# Editing a nanobody against a DUF1858 protein

The target was the DUF1858 domain-containing protein from Thermotogota, possibly a single domain of it: MLSELNENMTLKEIADLHPELYEILQHFGFNLNVGKMSSLKDACKKKGLNLPEVLKTLNRKVKELNQREKEIDEAIKKRKRDF

The starting nanobody, numbered sequentially along its chain, was: QLQLVESGGGLVQAGGSMRLSCAASRNVDDFDVGWHRQAPGKQRELVAKIYGDDTDYADSVKGRFTISRDNTKNTVYLQMNSLKVEDTAVYYCAAFDLARVRVYWGQGTQVTVSS

In silico complex, binder last:
């Protein structure tokens, strides 16, 4: 389960959590080719992006990824009960 | 499902021009559609994107590249002018479905700019 993302996390930290989060960062146009130690807040300011909207989009993906994991965990528990 | 197919890449001399096309399998008016590129040894980077009438460009291509679309053909274009050797890359079309938070990618088309 992934925790809710915040504005102080670096681009590298967010990108390393999951490939689909990395894709979303690429879509926003963040430069991921050089060490990604900029916080999401600073990166949004530099790009002129709306930080609340970017963060909302990333956290919607986090919720989707967590729901996907929860559904897998529930399927495994159901199978164990059938023994 | 959304399929994207890029075309128009190839070899071009520095200072030349080239137009890339991204054909979508269905209407993409509600998607953020963009062109990305990946040069050898580098991570993929956004070059240009279009949503509705709004466009945005990487600083390295502003004034040289133009993104546009033809909704009657479900196609997005990248017009590349004043090409430089550093523009050499595989160019990918991508469409972002904001509602589902999902990115769809094409297969890529090679652009090679020779001096």
């Amino acid at each position: 389960m992934l925790s809710e993302l915040n504005e102080n996390m670096t681009l590298k930290e967010i990108a390393d959590l999951h490939p689909e989060l990395y894709e979303i960062l690429q879509h926003f146009g963040f430069n991921l080719n050089v060490g990604k130690m900029s916080s999401l807040k600073d990166a949004c300011k530099k790009k002129g992006l709306n930080l609340p909207e970017v963060l909302k989009t990333l956290n919607r993906k986090v919720k989707e990824l967590n729901q996907r994991e929860k559904e897998i965990d529930e399927a495994i528990k159901k199978r164990k009960r059938d023994f | 499902q959304l399929q994207l197919v890029e075309s128009g890449g190839g070899l071009v001399q520095a200072g030349g021009s080239m137009r890339l096309s991204c054909a979508a399998s269905r209407n993409v008016d509600d998607f953020d559609v963009g062109w990305h590129r990946q040069a050898p040894g580098k991570q993929r980077e956004l070059v240009a994107k279009i949503y509705g009438d709004d466009t945005d460009y990487a600083d390295s291509v502003k004034g040289r590249f133009t993104i546009s679309r033809d909704n009657t053909k479900n196609t997005v274009y990248l017009q590349m002018n004043s090409l430089k050797v550093e523009d050499t890359a595989v160019y990918y079309c991508a469409a972002f479905d904001l509602a589902r938070v999902r990115v769809y990618w094409g297969q890529g088309t090679q652009v090679t700019v020779s001096s």

All structures and binding effects described here were predicted by computation, and none was measured in a laboratory.

1. The first step combined D32->T in the binder's CDR1 loop with L98->S and V103->K in CDR3. D32 had hydrogen-bonded to and rested against target H27, L98 had made a backbone hydrogen bond to target R60, and V103 had grazed target E23. The calculation disfavored the set, leaving the starting design as the running best. No reliable binding arrangement emerged, although losing aspartate's bond to the histidine was one possible cause.

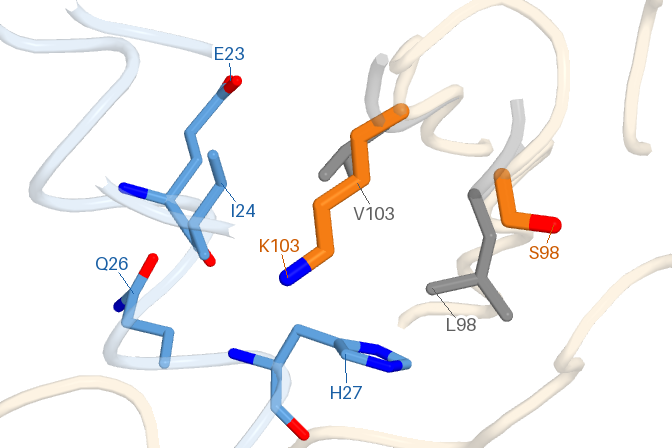
L98->S and V103->K, overlaid on the earlier pose near target E23, I24, Q26 and H27, with old side chains gray, new ones orange and target residues blue. Throughout, dashed lines are the polar contacts of just the one model drawn; the text counts only contacts that most of the models share.

2. F96->L, R100->K and V103->L all fell in CDR3. F96 had lain against target I24, H27 and T57, while R100 had brushed target R60 and E64, and V103 target E23. The combination was computed to be strongly favorable and became the running best. L96 kept only the H27 contact, K100 grazed E64, and L103 settled against E23 and H27. Binder D32 gained a backbone hydrogen bond to target H27, and framework R44 gained packing and a hydrogen bond with target Q26. The leucines may have fitted around the histidine better, though no edit could be credited individually.

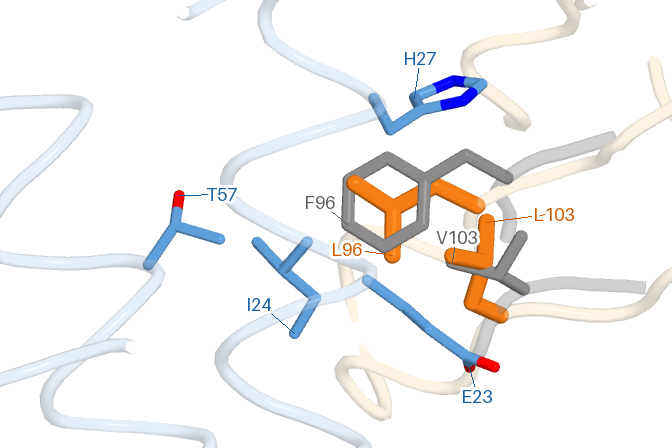
F96->L and V103->L beside target E23, I24, H27 and T57.

3. V101->A shortened a CDR3 residue that had nestled against target T57, R60 and K61, with a backbone hydrogen bond to K61. The edit was predicted to be severely damaging. The binder could no longer be placed confidently, suggesting that this particular design depended on valine's extra nonpolar surface to hold the loop against the helix.

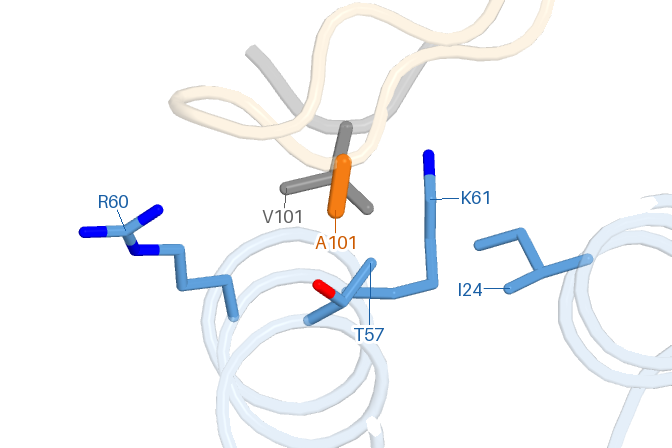
V101->A among target I24, T57, R60 and K61.

4. G34->N, K49->W and L96->M changed one residue in each CDR. G34 had lightly touched target H27, K49 had skimmed target H27 and F28, and L96 had leaned on H27. The calculation strongly disfavored this step and gave no dependable pose. Added bulk around the histidine may have crowded it.

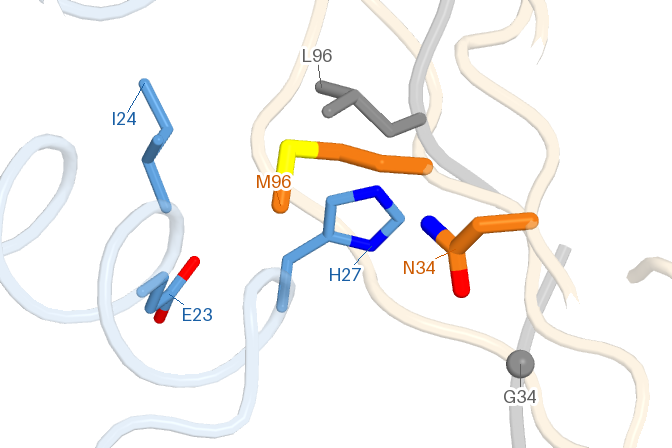
L96->M and G34->N near target E23, I24 and H27.

5. D56->S in CDR2 accompanied A94->H and L98->S in CDR3. D56 and A94 had made glancing contact with target K47 and H27, respectively, and L98 had its backbone bond to target R60. The result was computed to be highly unfavorable. New contacts were uncertain, but histidine might have been too large at position 94, or serine too small and polar to support the loop.

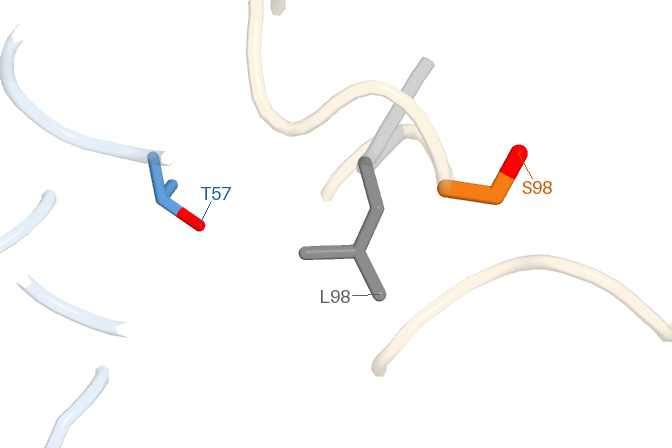
L98->S, overlaid on the earlier pose, with target T57.

6. A99->E, K100->D and R102->S made CDR3 more negative. A99 had formed a backbone hydrogen bond to target R60, K100 had grazed target E64, and R102 had sat near the like-charged target R68. The edits were predicted to be tolerated, with little net change, and were not kept. E99, D100 and S102 only brushed target R60, E64 and K61, respectively. Binder V101 lost its packing with target T57, and framework W105 its packing and hydrogen bond with target E23. Relief of charge repulsion may have offset those losses.

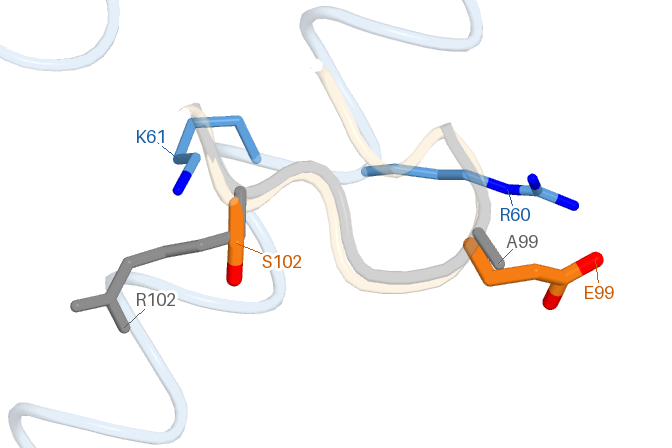
A99->E and R102->S beside target R60 and K61.

7. This step joined D32->H and V33->S in CDR1 with L96->S in CDR3. All the old residues had met target H27: D32 through hydrogen bonds, V33 marginally and L96 by packing. The prediction was of severe damage, with no trustworthy pose. Removing a carboxylate and a nonpolar neighbor together plausibly left the histidine poorly held.

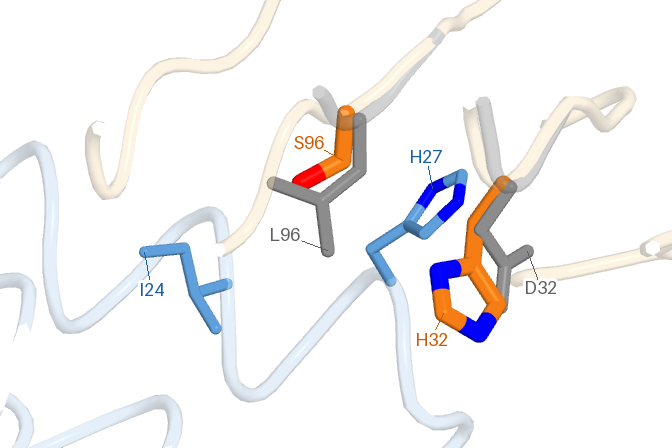
D32->H and L96->S, overlaid on the earlier pose, with target I24 and H27.

8. A99->E was next made alone, at the CDR3 position whose backbone had bonded to target R60. The calculation favored it, and it joined the running best. E99 retained that bond, while binder R44 lost packing with target Q26 and binder W105 lost its hydrogen bond to target E23. These contacts did not explain the gain. A negative charge may have suited the positive patch around target R60 and K61, although no salt bridge appeared.

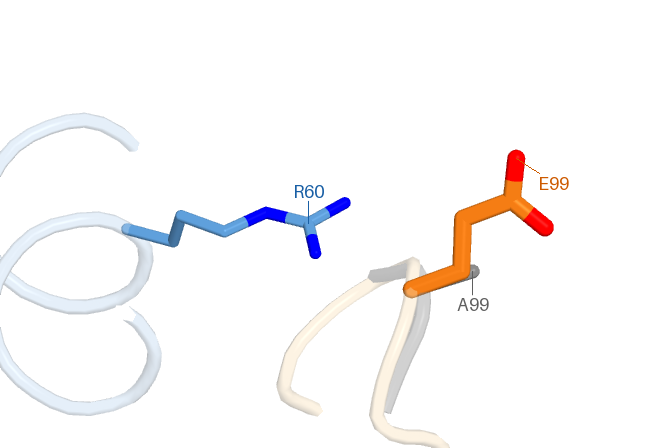
A99->E next to target R60.

9. G34->A added a methyl group in CDR1, where glycine had just reached target H27. This was computed to be very unfavorable. A34 still grazed H27, but framework Q43 lost its packing with target N33, and binder E99 lost its backbone bond to target R60. Such distant losses suggested that even a small side chain shifted the binder's seating, or that the backbone needed glycine's flexibility.

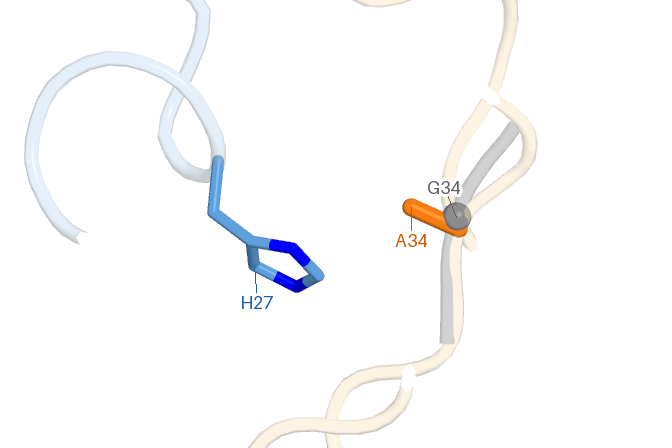
G34->A next to target H27.

10. V33->T in CDR1 came with K100->Y and V101->S in CDR3. V33 and K100 had skimmed target H27 and E64, respectively, whereas V101 had pressed against target T57, R60 and K61. Heavily disfavored by the calculation, the variant had no clear placement. A polar serine may have matched the hydrocarbon parts of those helix residues poorly, but its effect was not isolated.

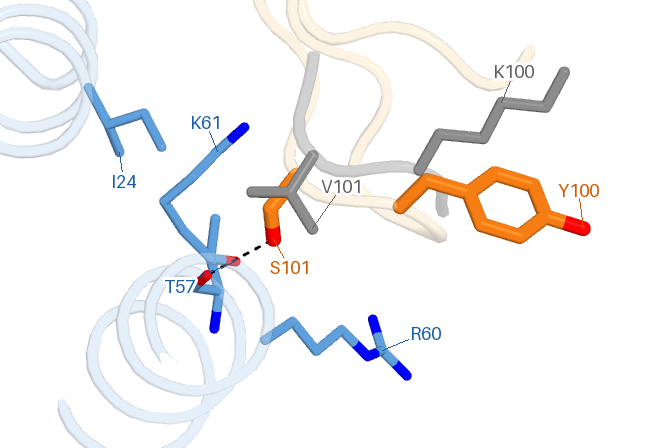
V101->S and K100->Y with target I24, T57, R60 and K61.

11. D56->Y in CDR2 was combined with A94->T and E99->N in CDR3. D56 had brushed target K47, A94 had brushed target H27, and E99 had bonded through its backbone to target R60. Together the edits were predicted to be highly damaging, and the contacts could not be established. Branching at position 94 and loss of the charge at 99 were both plausible causes.

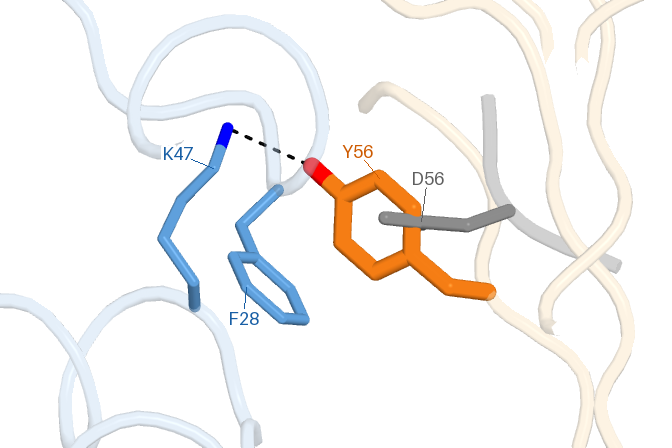
D56->Y near target F28 and K47.

12. D32->H, E99->Y and L103->Y put aromatic rings into CDR1 and CDR3. D32 had hydrogen-bonded to target H27, E99 had its backbone bond to target R60, and L103 had rested on target E23 and H27. The set was computed to be markedly unfavorable. No convincing complex formed, perhaps because the rings disturbed the fit around H27 or because acidic groups were lost.

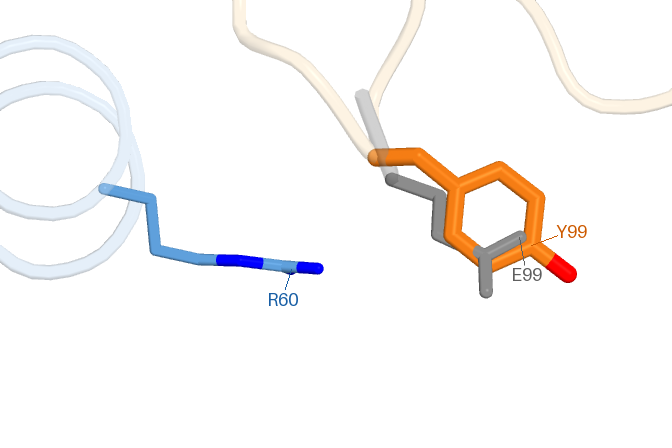
E99->Y, overlaid on the earlier pose, with target R60.

13. V33->N and G34->N in CDR1 were paired with V101->H in CDR3. V33 and G34 had lain at the edge of target H27, and V101 against target T57, R60 and K61. The calculation sharply disfavored the variant and left its position unresolved. Larger, polar side chains at 34 and 101 could have obstructed both contact patches.

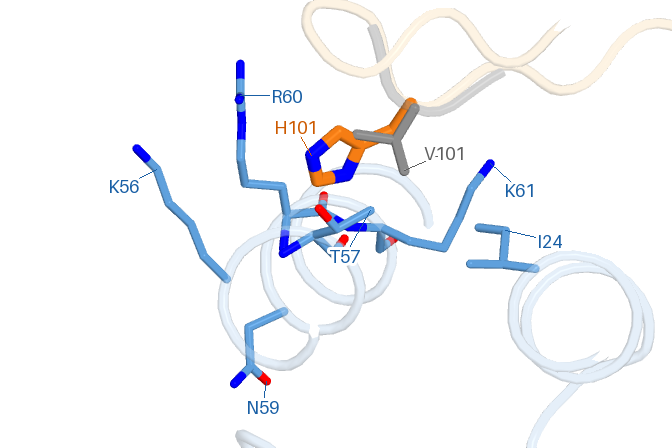
V101->H, overlaid on the earlier pose, with target residues including T57, R60 and K61.

14. L98->K placed a positive charge on a CDR3 residue whose backbone had bonded to target R60. On its own, it was predicted to be very damaging, and no reliable pose was found. Lysine has the same backbone groups, so the side chain evidently mattered. Leucine may have supported the loop's shape, and lysine may also have been repelled by target R60.

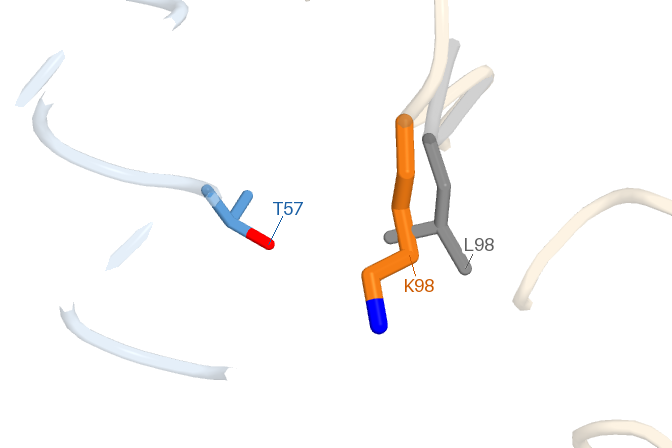
L98->K, overlaid on the earlier pose, with target T57.

15. D56->S in CDR2 went with A94->L and V101->I in CDR3. D56 and A94 had lightly met target K47 and H27, respectively, and V101 had sat against target T57, R60 and K61. This combination was computed to be strongly unfavorable. Its contacts remained uncertain, but the larger side chains at 94 or 101 may have lacked room.

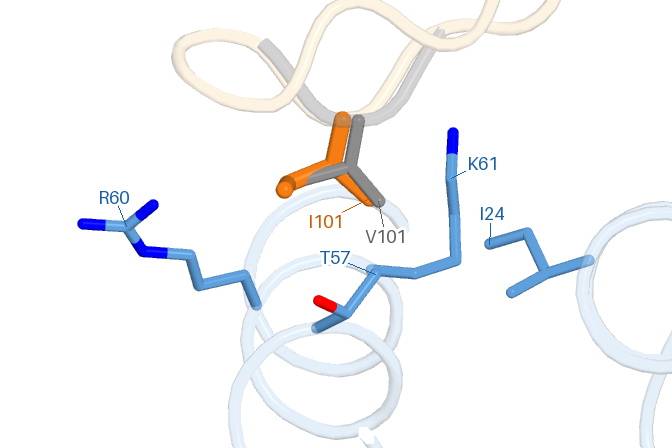
V101->I among target I24, T57, R60 and K61.

16. D56->I in CDR2 and K100->T in CDR3 removed charges from residues that had only grazed target K47 and E64, respectively. The pair was predicted to be advantageous and was carried into the running best. I56 now brushed target L49, while T100 stayed in faint contact with E64. Isoleucine may have suited its nonpolar neighbor, but such light contacts explained little, and neither edit was tested alone.

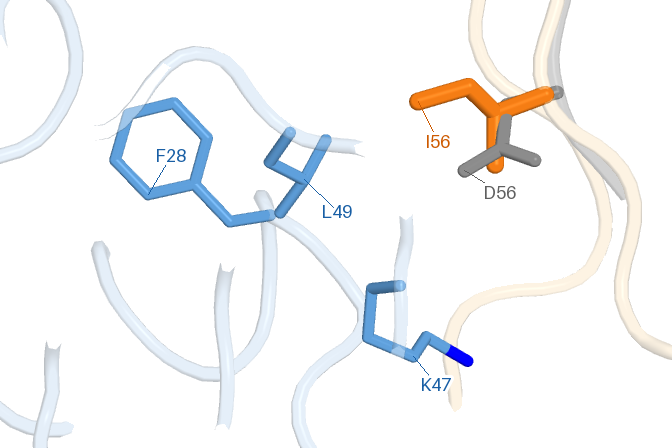
D56->I near target F28, K47 and L49.

17. K49->E reversed a CDR2 charge, alongside A94->T and L98->T in CDR3. Binder K49 by now lay against target H27, A94 had skimmed that residue, and L98 had kept its backbone bond to target R60. The calculation strongly disfavored the edits, yielding no credible pose. Losing lysine's long chain beside the histidine, or distorting CDR3 with branched threonines, could have been responsible.

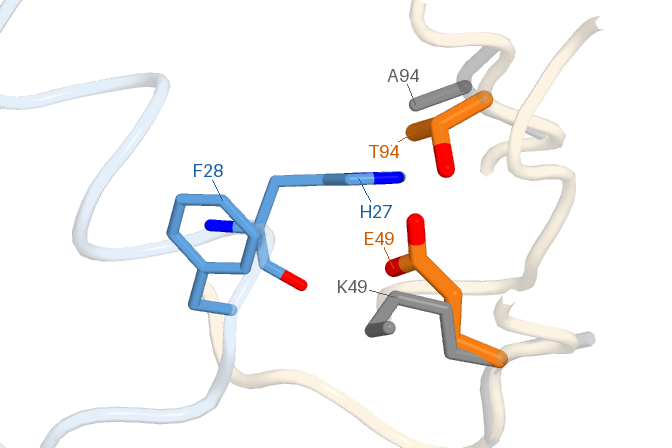
K49->E and A94->T, overlaid on the earlier pose, with target H27 and F28.

18. V101->A was repeated, now in a binder carrying I56, E99 and T100. The valine had still contacted target T57, R60 and K61, with its backbone bond to K61. This time the edit was predicted to be tolerated, about level with the running best, and was not kept. A101 preserved all those contacts, binder L96 gained packing with target F28, and binder E99 formed a salt bridge with target R60. That bridge, unavailable to A99 in step 3, may have compensated for the smaller side chain.

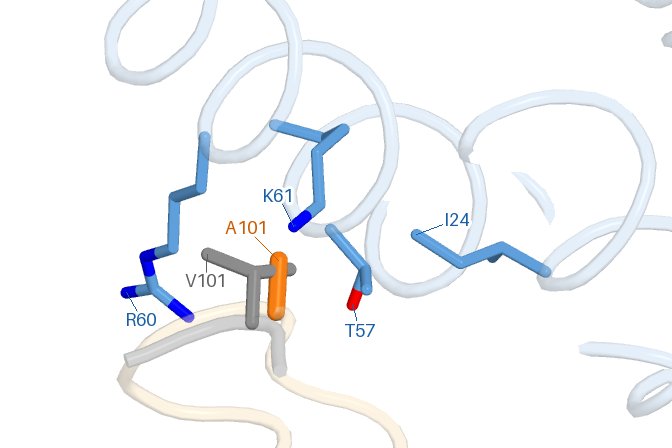
V101->A with target I24, T57, R60 and K61.

The best design overall came from step 16 and carried D56->I, F96->L, A99->E, R100->T and V103->L. The calculation strongly favored it over the start, with moderate confidence in its modelled interface.

Its sequence was: QLQLVESGGGLVQAGGSMRLSCAASRNVDDFDVGWHRQAPGKQRELVAKIYGDDTIYADSVKGRFTISRDNTKNTVYLQMNSLKVEDTAVYYCAALDLETVRLYWGQGTQVTVSS

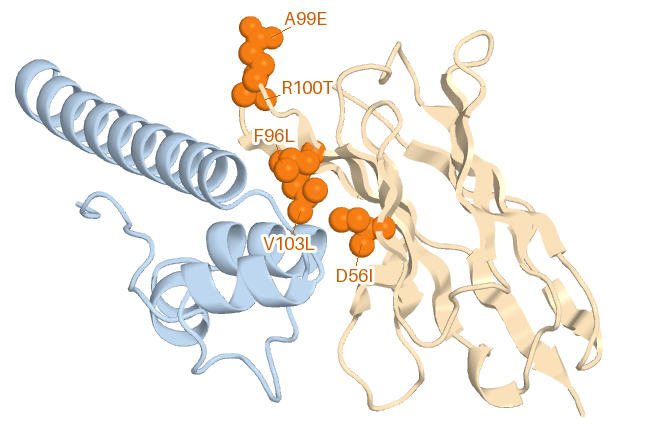
The whole final complex, with the target pale blue, the binder pale orange and side chains that differ from the start as orange spheres.

The predictions favored a binder that surrounded target H27. Binder D32 and framework H36 supplied hydrogen bonds to it, while K49, L96 and L103 supplied packing, with L103 also reaching target E23. The unedited framework extended this surface: Q43 hydrogen-bonded to target Y22 and lay against target N33, R44 made a salt bridge with target E23 and a backbone bond to target Q26, and L46 covered target G29.

Along the target helix bearing T57, R60 and K61, the predictions favored backbone hydrogen bonds from binder positions 98, 99 and 101. The preferred side chains were leucine at 98, glutamate at 99 and a small nonpolar residue at 101, where valine was the safer choice because tolerance of alanine depended on the surrounding sequence. At the rim, uncharged I56 and T100 were favored as a pair.

The clearest things to avoid, judging from single edits, were lysine at 98 and even a methyl group added to G34. Larger residues at 94, polar residues at 101 and replacements of D32 were also disfavored by the calculation, but were only tried alongside other edits, so those cautions were less certain.